User: The target is the bacterial bifunctional deaminase-reductase C-terminal domain-containing protein from Gammaproteobacteria. Where does this 94-residue minibinder sit on it?

Target sequence: MANLIYYLNMTLNGHYYHEDADVDQEHHEYALELLHGSEALILGRHTYDLFAAFWPEAATRKDLPKFMQYLAMELQSIPKRVVTTRPLELPWQNTEALKGPDTENTRQFLSGIHGNVVLFGSPALAASLADANLINEYQFLLEPFISTQGKQAFDDANVWQRLMLLDARRLNRDVMLLRYAPGP

Starting binder: MSEEMRKELIELIEEKLDEFLEAYEEGDEEAMEEVPEETAKEIVEIGKKYGYELSFDDLYIIFRKQKNLVDVAYGEKDFLVDQIVFIIERRFFN

Reply: It covers a mostly helical site, where target Leu32, His36, Tyr70 and Met73 offer packing surfaces beside acidic Glu29, Glu33 and Glu39. The binder engages it mainly through helices 3 and 4. Every structure and every verdict on binding here comes from computation, not experiment.

User: What happens with glycine in place of the binder's Phe79, leucine in place of Phe86 and serine in place of Arg91?

Reply: This mutant comes out behind the start in the prediction, with no reliable placement on the target. In helix 4, Phe79 originally rests against target Gln69, Tyr70 and Met73, and Phe86 against Glu29, Leu32 and Tyr70, while Arg91 grazes target Glu33. Removing both rings probably costs hydrophobic packing, though the substitutions cannot be judged separately.

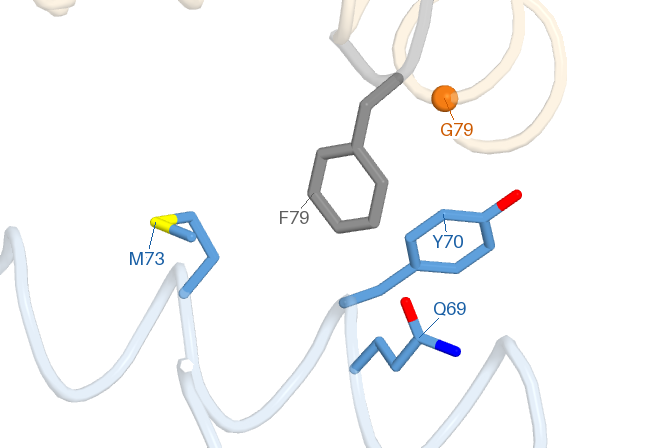
Glycine in place of Phe79, overlaid on the earlier pose near Gln69, Tyr70 and Met73, with the old residue gray, the new orange and the target blue. In every panel, a dashed line is a polar contact in that particular model; the text counts only contacts that most of the models share.

User: And isoleucine in place of Lys65, asparagine in place of Ala73 and leucine in place of Phe86?

Reply: The prediction puts it behind the start, and its position is uncertain. On helix 3, Lys65 donates hydrogen bonds to the target backbone at Leu35, His36 and Ser38, which an isoleucine side chain cannot do. Ala73, against target Met73, also turns polar, and Phe86 loses its ring. Any of these could matter.

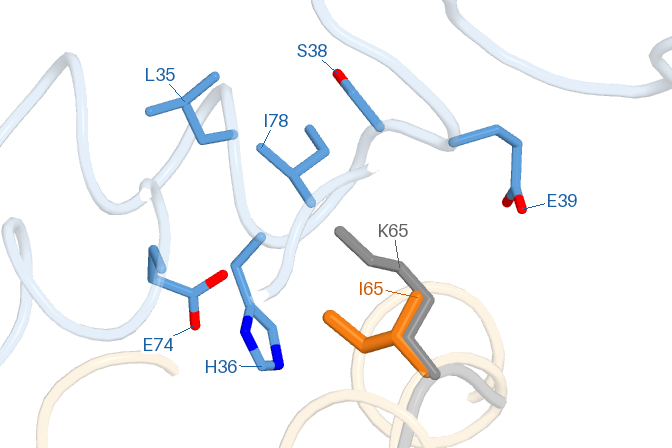
Isoleucine in place of Lys65, overlaid on the earlier pose near target Leu35, His36 and Ser38.

User: What about leucine in place of Ile61, tyrosine in place of Leu69 and tryptophan in place of Phe79?

Reply: It also falls behind the start, without a dependable predicted pose. In helix 3, Ile61 originally meets target Gly37, and Leu69 skims target His36, Glu74 and Ser77. Larger rings at binder positions 69 and 79 might crowd the interface.

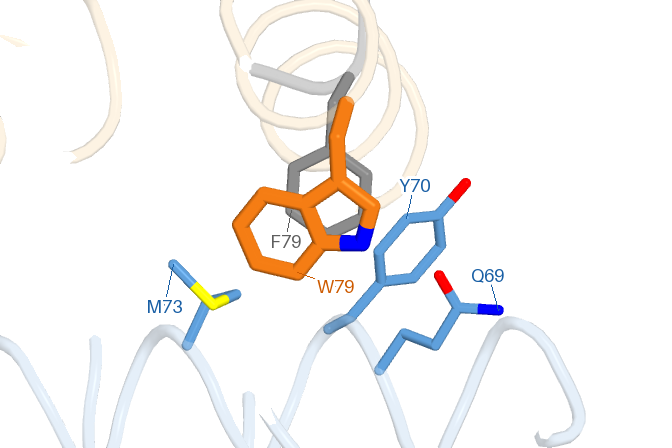
Tryptophan in place of Phe79, with target Gln69, Tyr70 and Met73.

User: What does asparagine in place of Phe79 do alone?

Reply: It comes out behind the start in the prediction. This substitution suffices to leave the pose unresolved, suggesting that a small polar amide cannot replace a hydrophobic ring against target Tyr70 and Met73.

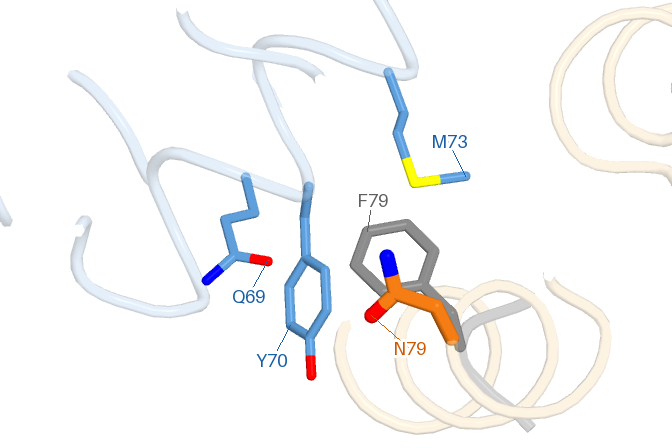
Asparagine in place of Phe79, with target Gln69, Tyr70 and Met73.

User: How about isoleucine in place of Leu80 and lysine in place of Arg91?

Reply: The pair comes out ahead in the prediction, giving the best design so far. In helix 4, Lys91 lies against target Glu33 and forms a salt bridge, where arginine only brushes it. Neither residue at position 80 keeps a lasting target contact. Binder Gln83 gains a hydrogen bond to target Tyr70's backbone, while binder Glu76 loses its salt bridge to target Lys62. The new charge pair plausibly helps, but is not tested alone.

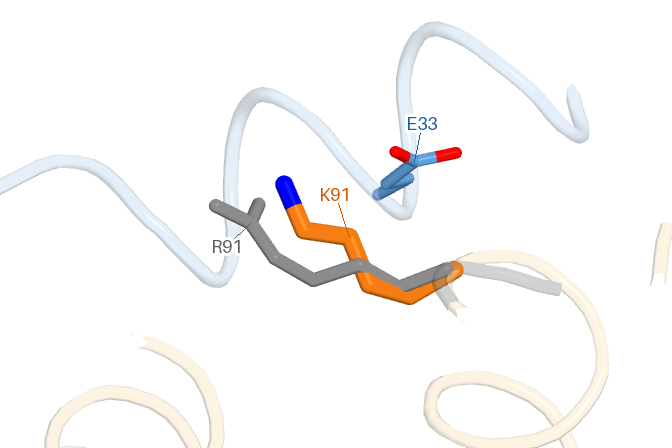
Lysine in place of Arg91, with target Glu33.

User: From there, what about valine in place of Ile87?

Reply: Valine moves ahead in the prediction and is kept. At this helix 4 position, isoleucine contacts target His36, whereas valine meets Leu32 too. Binder Lys65 gains a salt bridge to target Glu74, although binder Ile62 loses its hold on His36. The smaller hydrophobic side chain may let the helices settle more comfortably.

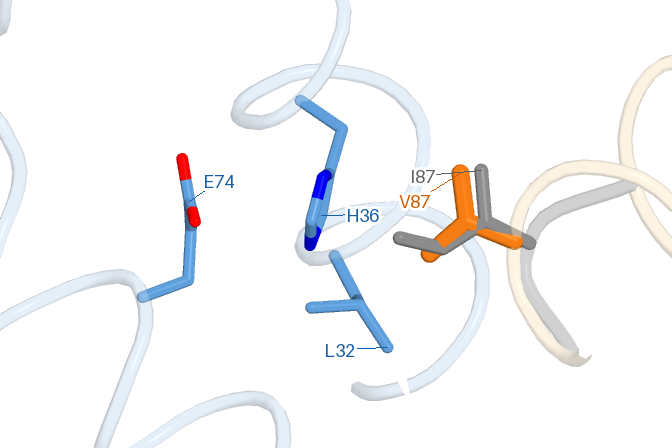
Valine in place of Ile87, with target Leu32, His36 and Glu74.

User: And phenylalanine in place of Ile84?

Reply: It lands far behind the best design so far in the prediction. Ile84, on helix 4, has no persistent target contact, while the ring reaches target His36. Binder Gln83 loses its hydrogen bond to that histidine and binder Leu69 leaves target Met73, but binder Ile62 regains its His36 contacts. These mixed changes do not readily explain so large a drop.

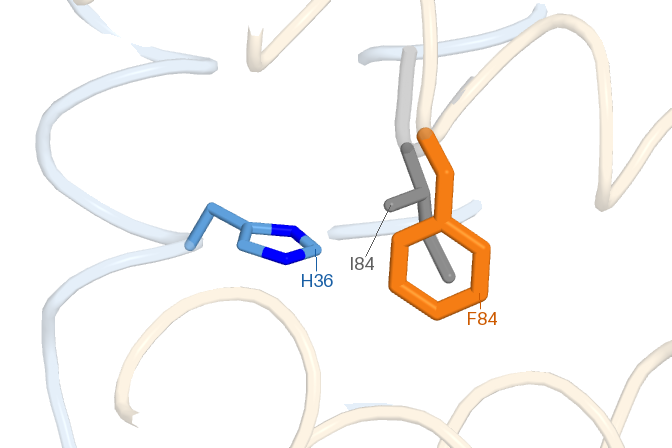
Phenylalanine in place of Ile84, with target His36.

User: What about proline in place of Ile62, leucine in place of Phe79 and methionine in place of Gln83?

Reply: The prediction places this mutant ahead, and all three carry forward. Pro62 in helix 3 rests on target His36, which isoleucine only grazes. Leu79 keeps phenylalanine's partners. In helix 4, Met83 trades glutamine's hydrogen bonds to target His36 and Tyr70 for packing across Leu32, Tyr70 and Met73. Binder Glu76 recovers its salt bridge, and binder Ile80 reaches target Met73. Flexible, nonpolar methionine seems suited to this patch, though the gain belongs to the combination.

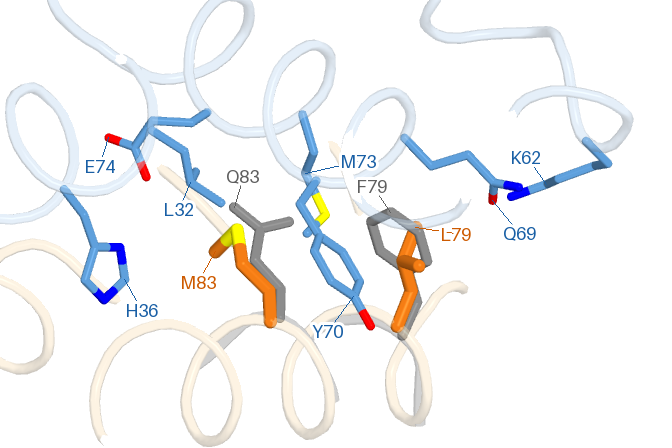
Methionine in place of Gln83 and leucine in place of Phe79, with target Leu32, His36, Tyr70 and Met73.

User: How does valine in place of Ile61 fare?

Reply: It comes out behind in the prediction. Its contact moves from target Gly37 to His36, binder Pro62 loses that histidine, and binder Arg64 loses its salt bridge to target Glu39. Shortening the side chain may unsettle its neighbors in this design.

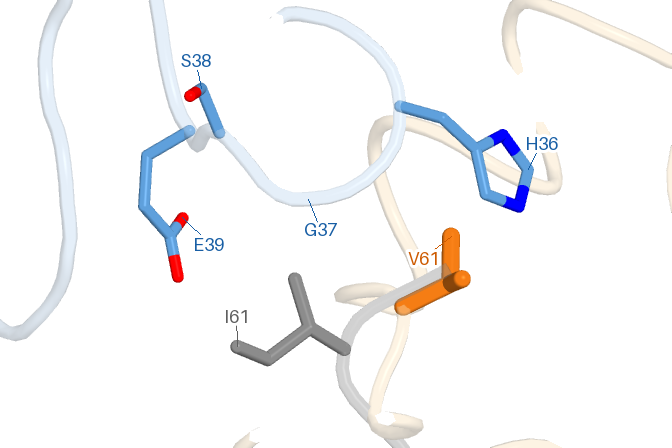
Valine in place of Ile61, with target His36, Gly37, Ser38 and Glu39.

User: And isoleucine in place of Glu76, methionine in place of Leu79 and lysine in place of the binder's Asn94?

Reply: Together they fall far behind in the prediction. Loop residue 76 gives up its salt bridge to target Lys62 for contact with Met73. At the binder's tip, lysine puts a positive charge near target Arg169, which asparagine merely brushes. Met79 retains leucine's partners, so lost attraction and added repulsion are likely, though unseparated, causes.

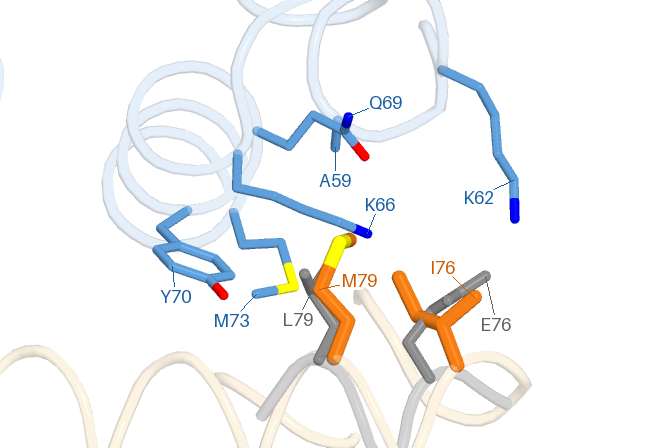
Methionine in place of Leu79 and isoleucine in place of Glu76, with target Lys62, Gln69, Tyr70 and Met73.

User: What about leucine in place of the binder's own Glu33?

Reply: The prediction leaves it behind the best design so far. This helix 2 position makes no sustained target contact with either side chain. Binder Lys65 and Leu69 stop packing against target Ser38 and Met73, respectively, but no direct contact explains why.

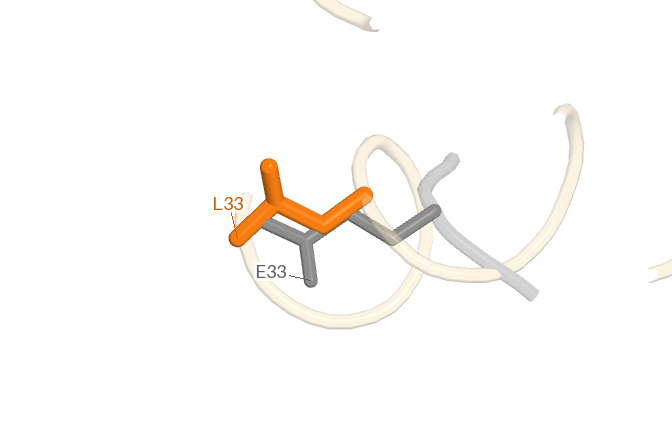
Leucine in place of binder Glu33, with no target residue near enough to show.

User: And glutamine in place of Pro62?

Reply: It comes out about level in the prediction, so proline stays. Gln62 still rests on target His36 and adds a backbone hydrogen bond with it. Binder Lys65 exchanges its bonds to the target backbone for a salt bridge to target Glu39. The gains and losses may cancel.

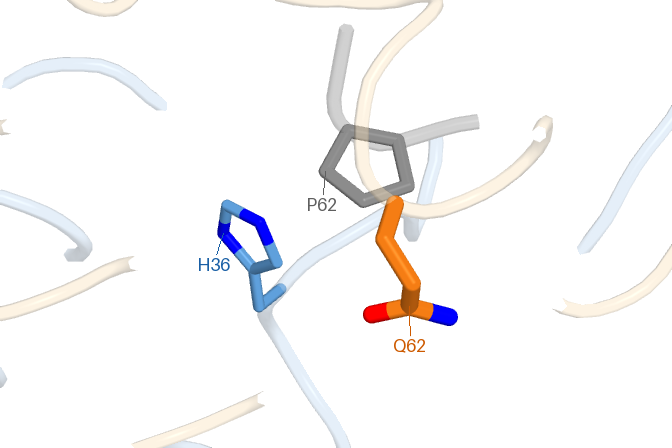
Glutamine in place of Pro62, with target His36.

User: What happens with aspartate in place of Glu25, valine in place of Ile61 and phenylalanine in place of Leu79?

Reply: The prediction is roughly a tie, and none is adopted. Position 25 on helix 1 stays out of the interface. Val61 keeps target Gly37 and adds Ser38, while Phe79 covers the same residues as leucine. Binder Met83 shifts from target Leu32 to Glu74. Since Val61 alone falls behind, its effect apparently depends on, or is offset by, the accompanying substitutions.

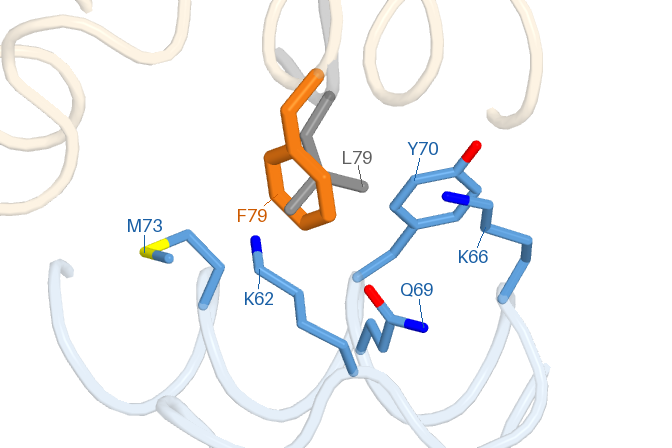
Phenylalanine in place of Leu79, with target Gln69, Tyr70 and Met73.

User: How about tryptophan in place of Asn68?

Reply: That mutant drops far behind in the prediction. Asn68 on helix 3 lightly touches target Ser77 and Pro79, whereas tryptophan finds no stable partner and the binder shifts. New contacts appear, including binder Lys67 with target Glu74, but binder Lys65 loses its bonds to the target backbone. The bulky ring probably does not fit the earlier arrangement.

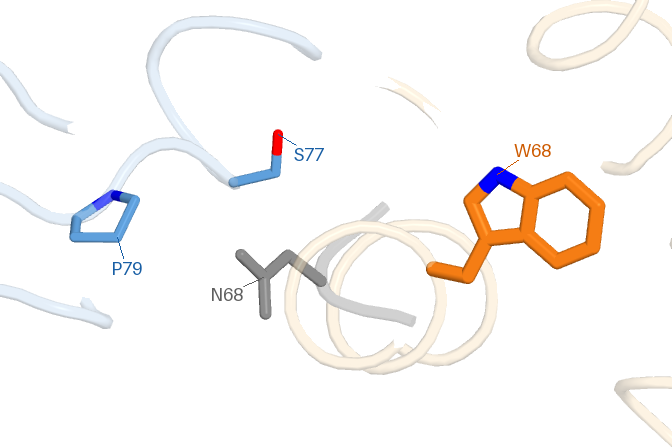
Tryptophan in place of Asn68, with target Ser77 and Pro79.

User: And tyrosine in place of Ile84?

Reply: Tyrosine comes out ahead in the prediction and joins the best design so far. It lies against target His36, which isoleucine hardly reaches, and other contacts hold. Phenylalanine also reaches His36 yet falls far behind, so a ring alone is not the explanation. The hydroxyl may matter, or the changed surroundings: with Met83, the binder no longer has a Gln83 hydrogen bond to lose.

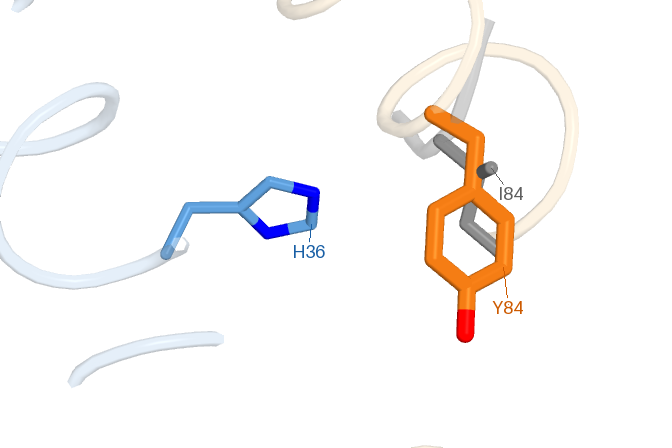
Tyrosine in place of Ile84, with target His36.

User: What about threonine in place of Ala73, isoleucine in place of Leu79 and asparagine in place of Asp82?

Reply: This set ends up behind in the prediction. Thr73 keeps alanine's contact with target Met73, but Ile79 loses target Gln69, and Asn82 on helix 4 only skims target Tyr70, where aspartate packs. Binder Ile80 also leaves Met73. Looser helix 4 packing may be responsible, with no single substitution isolated.

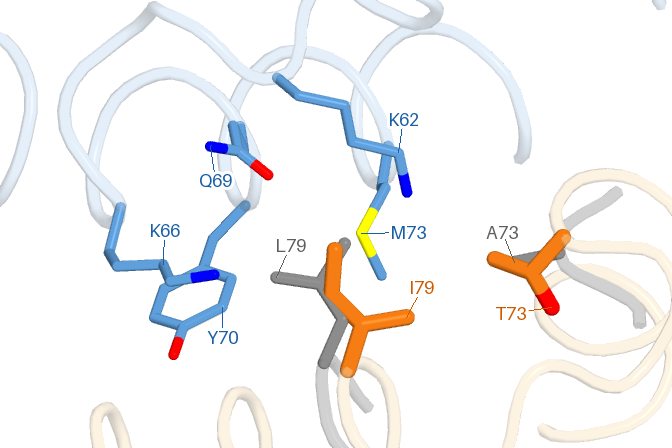
Isoleucine in place of Leu79 and threonine in place of Ala73, with target Gln69, Tyr70 and Met73.

User: And histidine in place of Pro62?

Reply: The prediction puts histidine behind. Where proline simply rests on target His36, it adds a hydrogen bond and reaches Gly37. Meanwhile, binder Met83 gains target His36 and binder Leu79 loses target Gln69. The contacts do not clearly account for the decline.

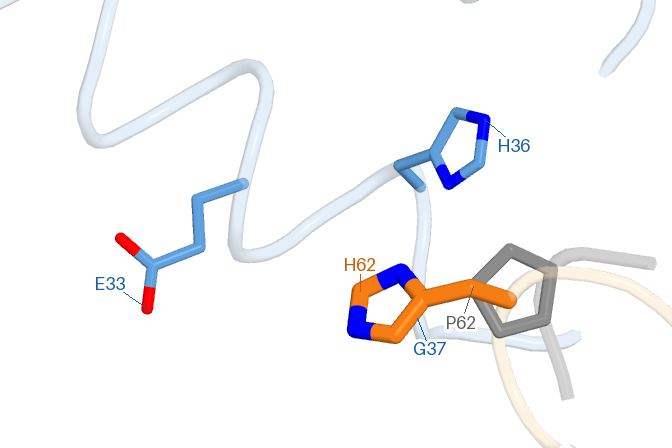
Histidine in place of Pro62, with target Glu33, His36 and Gly37.

User: Which design is best overall?

Reply: The one carrying Pro62, Leu79, Ile80, Met83, Tyr84, Val87 and Lys91. It comes out far ahead of the start in the prediction, with a confidently modelled interface.

Final binder: MSEEMRKELIELIEEKLDEFLEAYEEGDEEAMEEVPEETAKEIVEIGKKYGYELSFDDLYIPFRKQKNLVDVAYGEKDLIVDMYVFVIERKFFN

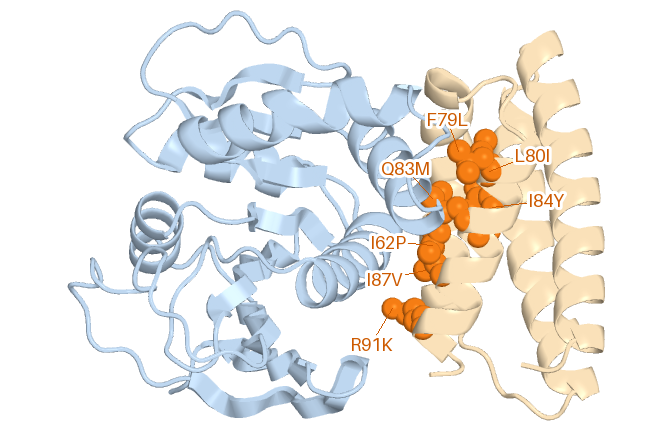
The final complex, with the target pale blue, the binder pale orange and side chains that differ from the start as orange spheres.

User: What does this target want from a binder?

Reply: The predictions favor a hydrophobic helix 4 face over target Leu32, Tyr70 and Met73. On the binder, that means leucine or phenylalanine at 79, methionine at 83, the retained Phe86 and compact valine at 87. Around target His36, they favor binder Tyr84 in this setting, with proline or glutamine at 62. Of the adopted substitutions, only Val87 and Tyr84 show gains on their own.

The favored design also keeps polar anchors: binder Lys65 bonds to the target backbone, Arg64 pairs with target Glu39, Arg90 and Lys91 face the acidic patch of target Glu29 and Glu33, and binder Glu76 pairs with target Lys62.

On the binder, the predictions argue against asparagine at 79, tryptophan at 68, histidine at 62, leucine at 33, valine alone at 61 and phenylalanine at 84 alongside Gln83. They also caution against a combination that removes Glu76's charge and adds a positive one near target Arg169. An extra contact is not reliably a predicted gain, especially when it displaces existing ones.